A phenylalanine on one of the target's helices sat near the middle of this binding site, with histidine and proline to one side and an aspartate in a loop to the other. The target was a leucine rich repeat variant from Alloscardovia, possibly a single domain of it, and the binder was a 116-residue nanobody. Every structure here was predicted, and every verdict on binding came from a computed assessment of those structures rather than a measurement.

Target sequence: MAETESLSAEYEFLRHTEDAAELSKRCHTPLPDASDAAAFSRATALLEAVAGNMHTPLEDRIFLAQTMPYPNILVKLSTDPEASVREAVAANTDSKDWLVGRLTKDSDDNVRAKALMNPVTTWRMRMEGAQDSRTPASVLAHLGALGTEEDSKSPAVLAAMVRRAVAQNPNVDDETLRVLVADNVPDVAVAARETQQARG

Starting nanobody: EVQLVESGGGQVETGGSLRLSCQASGSISSIRFMAWFRQRPGKEREFVATITSNDDLTTYGSSVKGRFTISRDNAKSTVYLQMNSLKPEDTAVYYCYALLRFGNSWGQGTQVTVSS

Folding the sequences together gives this model.
């Protein structure tokens, strides 16, 4: 855009245009230097409008969701009708914890899985995911390993609470349970043994 | 804090191939993606290809898709652009670009000239 337009006028144009080629071009236009704060702020605002426009090709919306660290853009993409876009937001490690926390409740199984496995996800959301009967076995295996790695920086009590909830989840697989029976926290090991016994 | 150095440019006949390299140094862990852009004579700088840091997701501009391939060698902190089936309209200065968490970085550019 060589001519100067007001931000609000250009924003409205971009959020309504049906020109997919122009929208795609905008997704790949380099951002101004961050030292030019006004130009940078304008560019990220306009890119938000592009991200929120459904005429922006799906591949380009996924690209933005995977690569952008800017909350205004990621918030727009987090409500995209295509699960693959929301999944990319849920996997993005620059997504804010409150945004990823919302995505742990998404309607799509893959979006919830990516959100629960994101390192920025809060321990409260991990706990709720570990208790959720929809959480698949692969995600439970991930949650059930938290805090067990050498030199873990995880808070030991919170991580053990999540592992205990995993041991009690009906979807936990037998391999994860077998590992949890040997857990160094007795409450986790007991919960895992009880689940094994209940399965018969 | 991230420096990008391109190499591999030069002159080539139509139908030929070239491989561009871009080596990153400095705070390379801050890189979100690396990309190639080009500026053809009398034109605005345009997108060529991108590769993301974590998943190696690649995206190409429509004029180069199928002919150019972007790849990465993490051991050398280097991104490559393999350019095949070159055409005179590919003549341009090619720039390496990195988006960082806060900011971006450009290389100085390398000239590619495709003769008929």
């Amino acid at each position: 855009m060589a001519e100067t337009e007001s931000l609000s006028a250009e924003y409205e144009f971009l959020r309504h245009t049906e020109d997919a080629a122009e929208l795609s071009k905008r997704c790949h236009t380099p951002l101004p230097d961050a030292s030019d704060a006004a130009a940078f702020s304008r560019a990220t605002a306009l890119l938000e409008a592009v991200a929120g426009n459904m005429h922006t090709p799906l591949e380009d919306r996924i690209f933005l969701a995977q690569t952008m660290p800017y909350p205004n853009i990621l918030v727009k993409l987090s409500t995209d009708p295509e699960a693959s876009v929301r999944e990319a937001v849920a996997a993005n490690t620059d997504s804010k914890d409150w945004l990823v926390g919302r995505l742990t409740k998404d309607s799509d199984d893959n979006v919830r899985a990516k959100a629960l496995m994101n390192p920025v996800t809060t321990w409260r959301m991990r706990m709720e995911g570990a208790q959720d009967s929809r959480t698949p076995a692969s995600v439970l295996a991930h949650l059930g390993a938290l805090g067990t790695e050498e030199d873990s920086k995880s808070p030991a009590v919170l991580a053990a609470m999540v592992r205990r909830a995993v041991a009690q989840n009906p979807n936990v697989d037998d391999e994860t349970l077998r590992v949890l029976v040997a857990d160094n926290v007795p409450d986790v090991a007991v919960a895992a043994r009880e689940t094994q016994q209940a399965r018969g | 804090e991230v420096q990008l150095v391109e190499s591999g440019g030069g002159q080539v006949e139509t139908g030929g191939s070239l491989r561009l390299s871009c080596q990153a140094s400095g705070s390379i862990s801050s890189i979100r993606f690396m990309a190639w852009f080009r500026q053809r004579p009398g034109k605005e700088r345009e997108f060529v290809a991108t590769i993301t840091s974590n998943d190696d997701l690649t995206t190409y501009g429509s004029s180069v898709k199928g002919r150019f391939t972007i790849s990465r060698d993490n051991a050398k902190s280097t991104v490559y652009l393999q350019m095949n089936s070159l055409k005179p309209e590919d003549t341009a200065v090619y720039y390496c670009y990195a988006l960082l968490r806060f900011g971006n970085s450009w290389g100085q550019g390398t000239q590619v000239t495709v003769s008929s």

Numbering runs sequentially along each chain and follows no antibody scheme. In the starting model, the binder's F33, T50 and L57 covered the helix carrying the target's F63, Q66 and T67. Binder residues F37, F47, T59, Y97 and W106 gathered around the target's H28 and P30, while the binder's R32 and R101 formed salt bridges with the target's D94. Each variant was made from, and compared with, the best design up to that point, called the reference.

The first mutation, F33M, replaced a CDR1 ring that rested on the target's F63 and T67. By the model, this variant was less likely to bind. Methionine kept T67 but lost F63, although the binder's R32 gained some packing against the target's D94. A flexible chain may have filled this particular space less well than the ring.

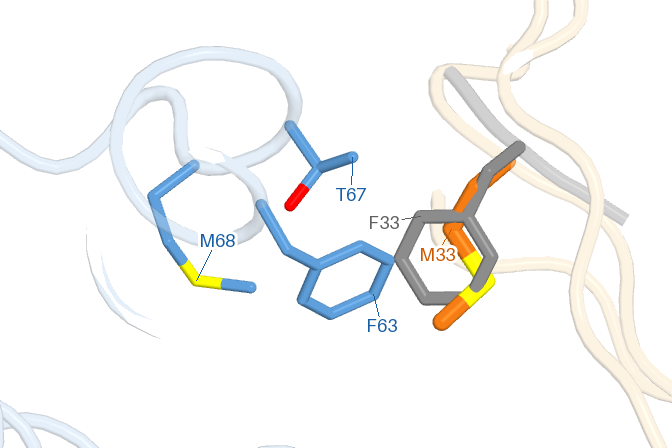
F33M beside the target's F63, T67 and M68, with the old side chain gray, the new one orange and target residues blue. Each close-up shows one of several predicted models, with close polar atoms joined by dashes; only those that persist from model to model count as bonds in the text.

In CDR3, Y97N changed a tyrosine that lay against the target's P30. The mutation was computed to be strongly unfavorable, and the nanobody could no longer be placed with confidence. Aromatic faces stack well on proline rings, and a small polar amide probably could not supply that surface.

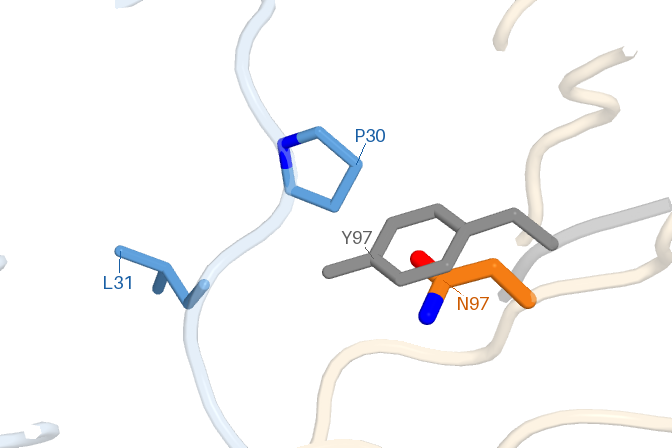
Y97N with the target's P30 and L31.

Y97I put a branched hydrocarbon in place of the same tyrosine over the target's P30. This variant was far less likely to bind, by the model, and also lacked a reliable binding position. Taken with asparagine, it suggested that tyrosine's shape or reach mattered, and that hydrophobicity alone was insufficient.

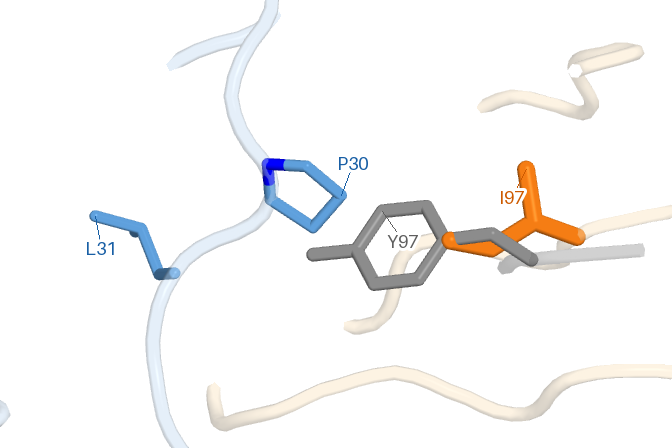
Y97I with the target's P30 and L31.

F33Y added a hydroxyl to the binder's ring on the target's F63 and T67. It was computed to be favorable and became the reference. Tyrosine touched the same target residues and showed no hydrogen bond of its own, so the contacts did not explain the gain.

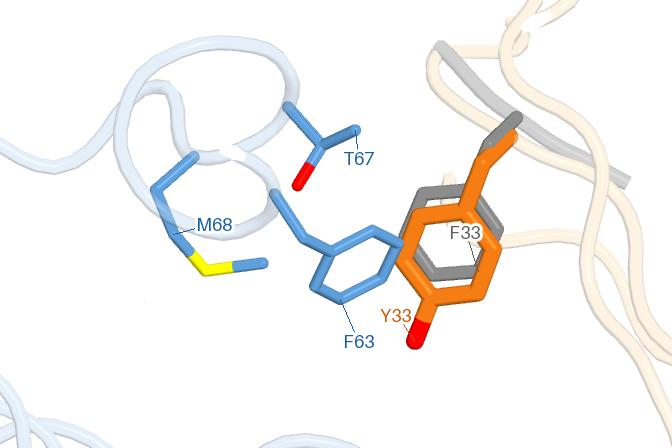
F33Y near the target's F63, T67 and M68.

R32V, T59V and Y97V came together. The binder's R32 had engaged the target's N92 and D94, its T59 had leaned on H28, and its Y97 now both covered P30 and hydrogen-bonded to the backbone of L31. The combination was computed to be strongly unfavorable, leaving no trustworthy complex. Losing Y97 could have sufficed, given the earlier substitutions there, but the effects could not be separated.

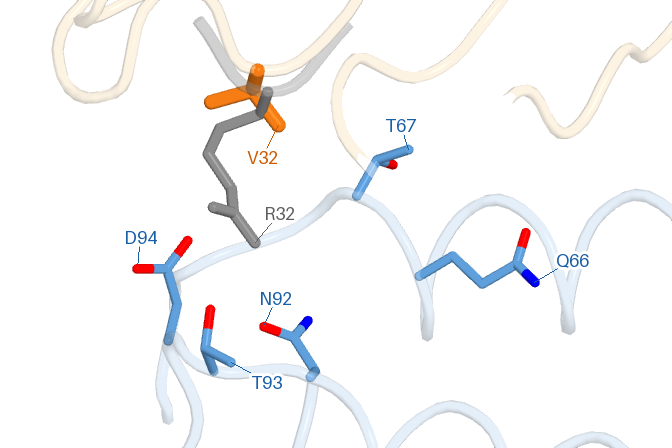
R32V, with the target's Q66, T67, N92, T93 and D94.

R101D reversed the charge of a CDR3 arginine that lay against the target's D94 and formed a salt bridge with it. The model made this variant much less likely to bind. The new aspartate held no lasting contact, and a salt bridge that appeared between the binder's K65 and the target's E59 did not compensate. Trading attraction to D94 for repulsion was the likely cause.

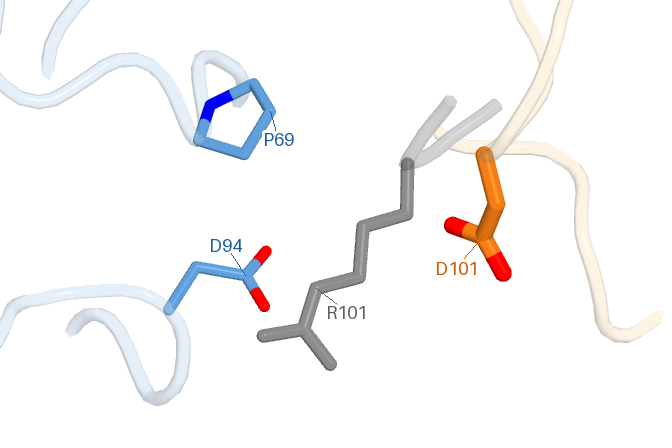
R101D near the target's P69 and D94.

Another variant combined R32K in CDR1 with N54I and L57F in CDR2. R32 had bonded to the target's N92 and D94, N54 had no consistent partner, and L57 had rested on the target's Q66. The set was computed to be favorable, and all three mutations entered the reference. K32 gave up N92 but kept the D94 salt bridge and reached T67, I54 grazed Q66, and F57 spread across the target's E59, I62, F63 and Q66. The binder's T52 also hydrogen-bonded to Q66, and its K65 paired with E59. Broader coverage of the helix was a plausible explanation, though no mutation could be credited individually.

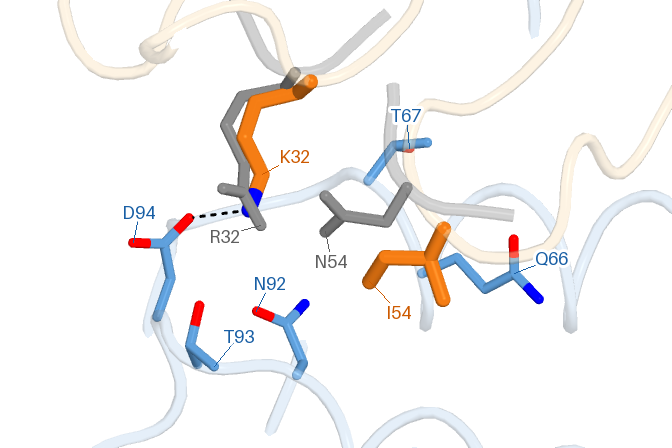
R32K and N54I, with the target's Q66, T67, N92, T93 and D94.

S30R lengthened a CDR1 residue that had no regular contact with the target. The predicted likelihood of binding stayed about the same, so the reference stood. Arginine found no partner either, which probably explained the indifference. Elsewhere, the binder's R101 made a backbone hydrogen bond with the target's Y70 and its F102 settled against that tyrosine, without evident benefit.

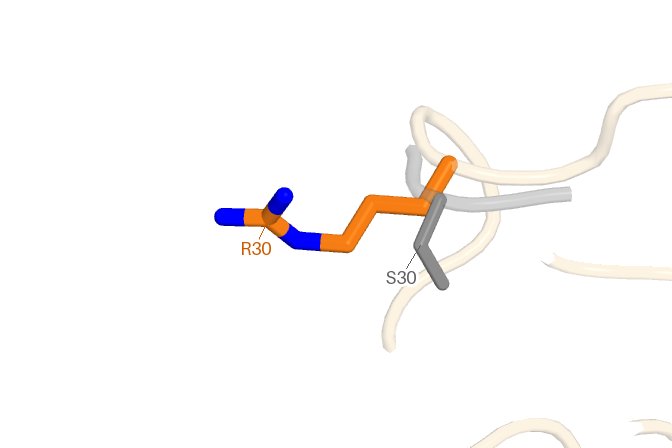
S30R, with no target residue close enough to be drawn.

Y33P, D55N and T59S were introduced together. The binder's Y33 had covered the target's F63 and T67, its D55 had brushed Q66, and its T59 had met H28 and E59. This variant was far less likely to bind, by the model, and its placement was uncertain. Proline restricts the backbone and may have distorted CDR1, but the other mutations could also have contributed.

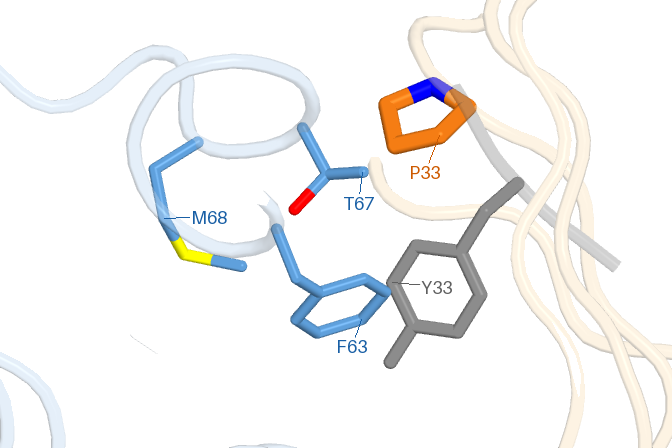
Y33P near the target's F63, T67 and M68.

R101K exchanged the binder's arginine at the target's D94 for lysine. It was computed to be roughly neutral and was not kept. Lysine preserved the salt bridge and packing, touched the target's P69, and made a backbone hydrogen bond with Y70. Set beside R101D, this suggested that positive charge mattered more than which residue carried it.

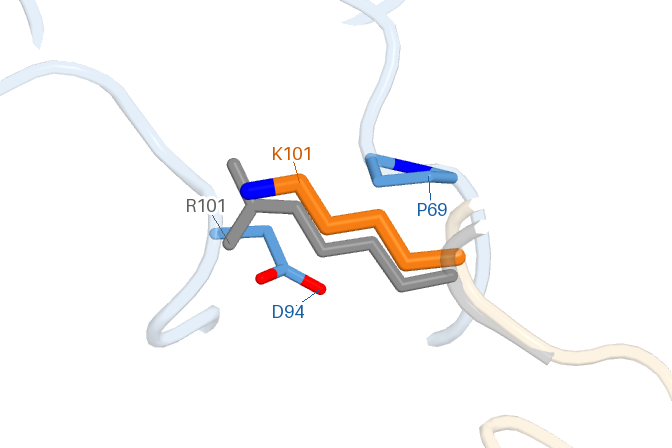
R101K near the target's P69 and D94.

F102Y altered a CDR3 ring that had no stable target contact in the reference. By the model, binding was about as likely as before, and phenylalanine stayed. Tyrosine also remained unengaged, so its hydroxyl apparently had nothing to offer.

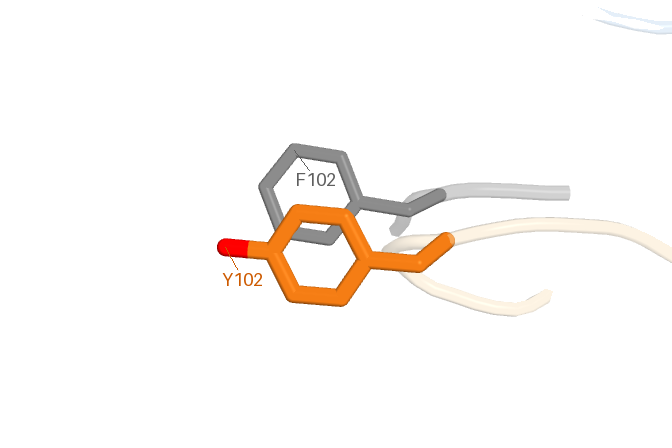
F102Y, with no target residue near enough to appear.

K32D, L99D and R101K then arrived as a group. The binder's K32 had touched the target's T67, both K32 and R101 had paired with D94, and L99 had lightly contacted T67 and M68. The result was computed to be strongly unfavorable, with no dependable arrangement of the two chains. Since R101K alone had been neutral, suspicion fell on the aspartates. One may have been repelled by D94, and the other may have been costly to bury near M68.

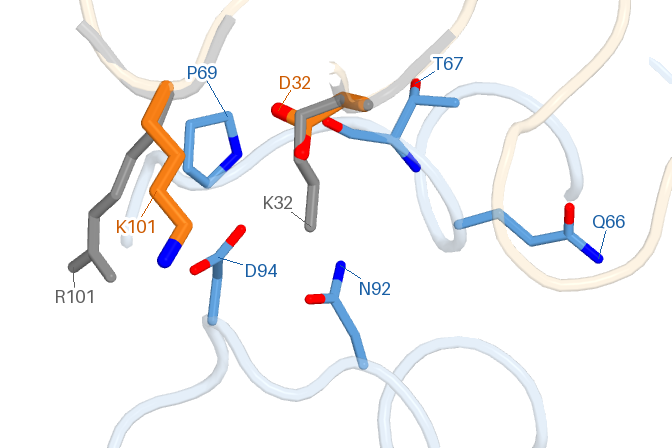
K32D and R101K laid onto the earlier design's pose, with the target's Q66, T67, P69, N92 and D94.

T58R replaced a CDR2 threonine that only skimmed the target's E59. The model judged the variant neither more nor less likely to bind, and the reference was unchanged. Arginine made no persistent contact, a reminder that a nearby opposite charge does not guarantee a salt bridge.

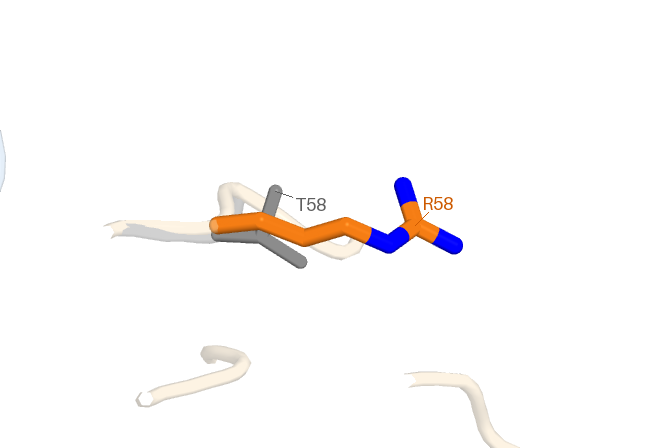
T58R, with no target residue within drawing range.

T52I, F57H and Y97F formed the next variant. The binder's T52 had touched the target's F63 and T67 and hydrogen-bonded to Q66, F57 had spanned the helix from E59 to Q66, and Y97 had covered P30. Together the mutations were computed to be strongly unfavorable. Isoleucine kept the packing but could not make the hydrogen bond, histidine merely brushed Q66, and the salt bridge from the binder's K65 to E59 disappeared. F97 still lay on P30, so a looser hold on the helix seemed the likelier cause, although the missing tyrosine hydroxyl could have mattered too.

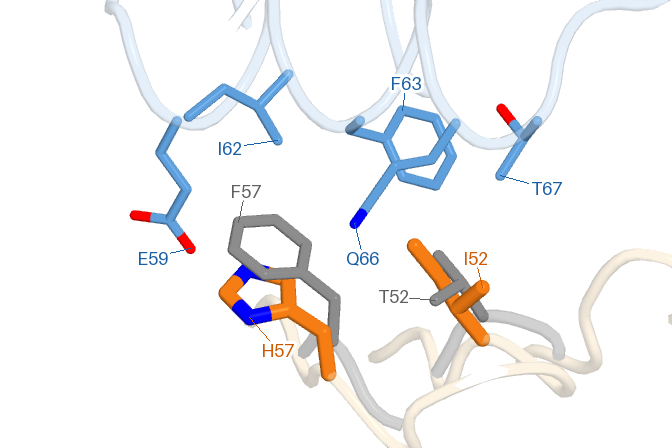
T52I and F57H along the target's E59, I62, F63, Q66 and T67.

K32Y removed the binder's lysine that touched the target's T67 and paired with D94. The change was computed to be about neutral and was not carried forward. Tyrosine rested on the target's P69 instead, while the binder's R101 lost its packing against D94 but kept its salt bridge. The charge at position 32 therefore seemed replaceable, perhaps because the ring-on-proline contact made up for it.

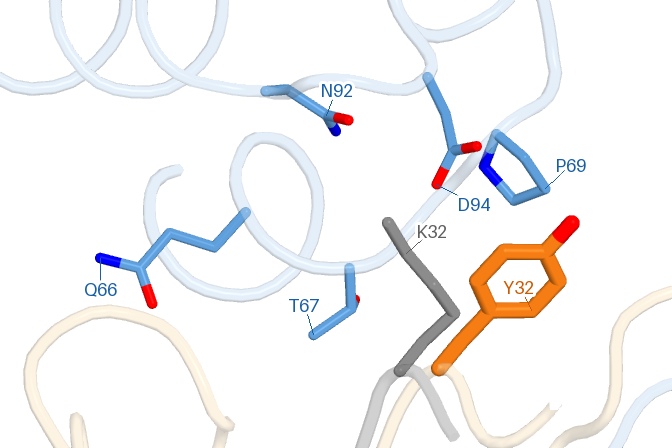
K32Y among the target's Q66, T67, P69, N92 and D94.

F57H was also combined with Y97L and N104I. The binder's F57 had covered the target's E59, I62, F63 and Q66, Y97 had sat on P30, and N104 had grazed L31. By the model, this variant was less likely to bind. Here histidine retained the helix contacts and added hydrogen bonds to E59, including its backbone. Leucine scarcely reached P30, though I104 moved against it. Losing the ring at 97 fitted the earlier results, but this variant did not isolate it.

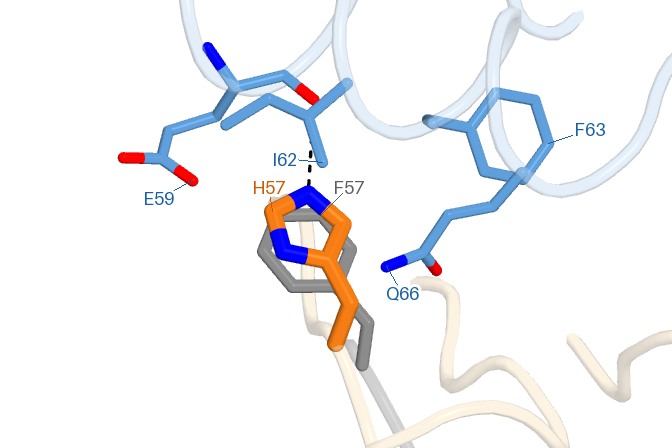
F57H against the target's E59, I62, F63 and Q66.

Y33S cut the binder's tyrosine on the target's F63 and T67 down to a serine. The mutation was computed to be favorable and joined the reference. Serine made only faint contact with those residues, and the binder's F57 lost F63. However, the binder's L99 now pressed against T67, and its F102 against the target's P69 and Y70. The freed space may have let CDR3 settle closer, a gain that methionine, still fairly bulky, had not offered.

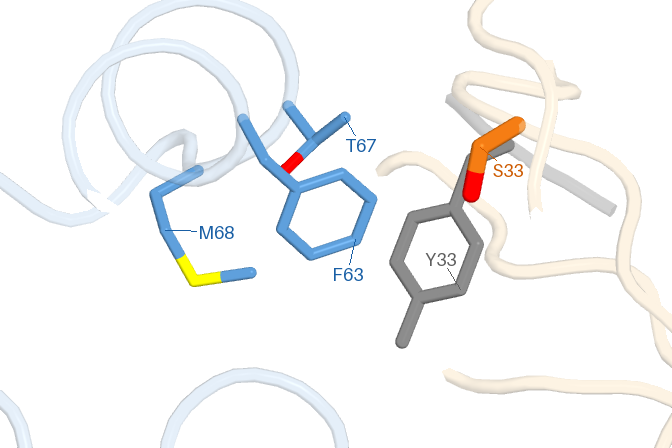
Y33S near the target's F63, T67 and M68.

S33H put a ring in place of that serine, which had lightly touched the target's F63 and T67. The variant was much less likely to bind, by the model, and serine was retained. Histidine contacted both residues, the binder's F57 regained F63, and its N104 hydrogen-bonded to the target's L31 backbone. But CDR3 lost packing from L99 to T67, R101 to D94 and F102 to P69, which supported the idea that bulk here competed with CDR3. Size was not the whole story, since the larger tyrosine had been tolerated, and burying a polar imidazole may have added a cost.

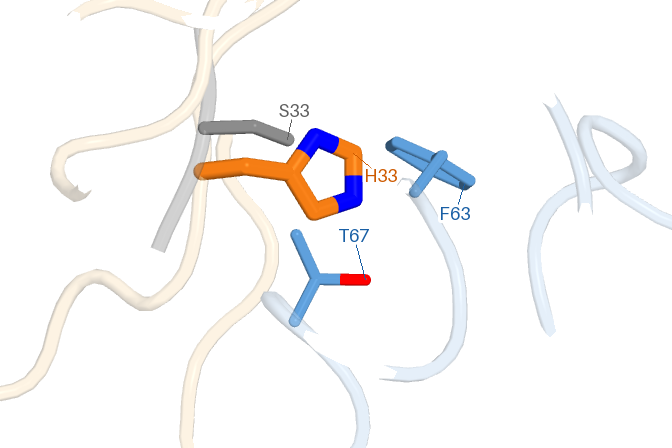
S33H against the target's F63 and T67.

The best design overall was thus the Y33S variant, which differed from the start by R32K, F33S, N54I and L57F. By the model, it was far more likely to bind than the starting nanobody, and its interface was predicted with confidence.

Final nanobody: EVQLVESGGGQVETGGSLRLSCQASGSISSIKSMAWFRQRPGKEREFVATITSIDDFTTYGSSVKGRFTISRDNAKSTVYLQMNSLKPEDTAVYYCYALLRFGNSWGQGTQVTVSS

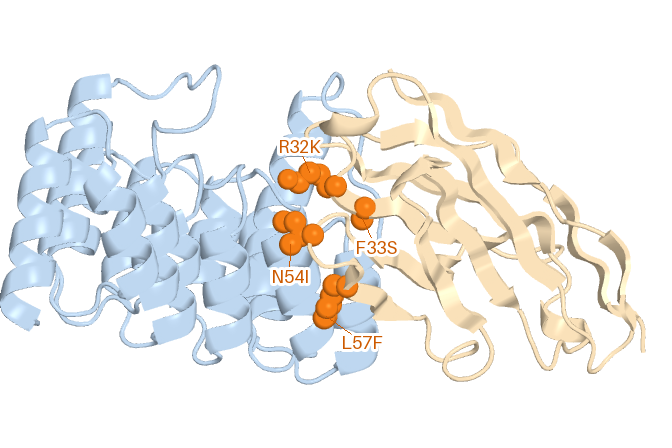
The whole final complex, with the target pale blue, the binder pale orange and side chains that differ from the start shown as orange spheres.

For this target, the predictions favored an aromatic cover over its H28 and P30, supplied by the binder's F47, F37, W106 and Y97. Only Y97 was varied among these, and every variant lacking it fared worse. Along the target's helix, they favored a broad hydrophobic ring at binder position 57, with I54 nearby, T52 hydrogen-bonding to Q66 and K65 pairing with E59, although that evidence came from combined mutations. At position 33, a small serine did best, apparently leaving room for L99 and F102 to reach the target's T67, P69 and Y70.

Opposite the target's D94, the predictions favored arginine or lysine at binder position 101, while position 32 accepted lysine or tyrosine. Changes at binder positions 30 and 58, and a hydroxyl at 102, made little difference. The things to avoid were acidic residues facing D94, nonaromatic replacements for Y97, and methionine or histidine at position 33.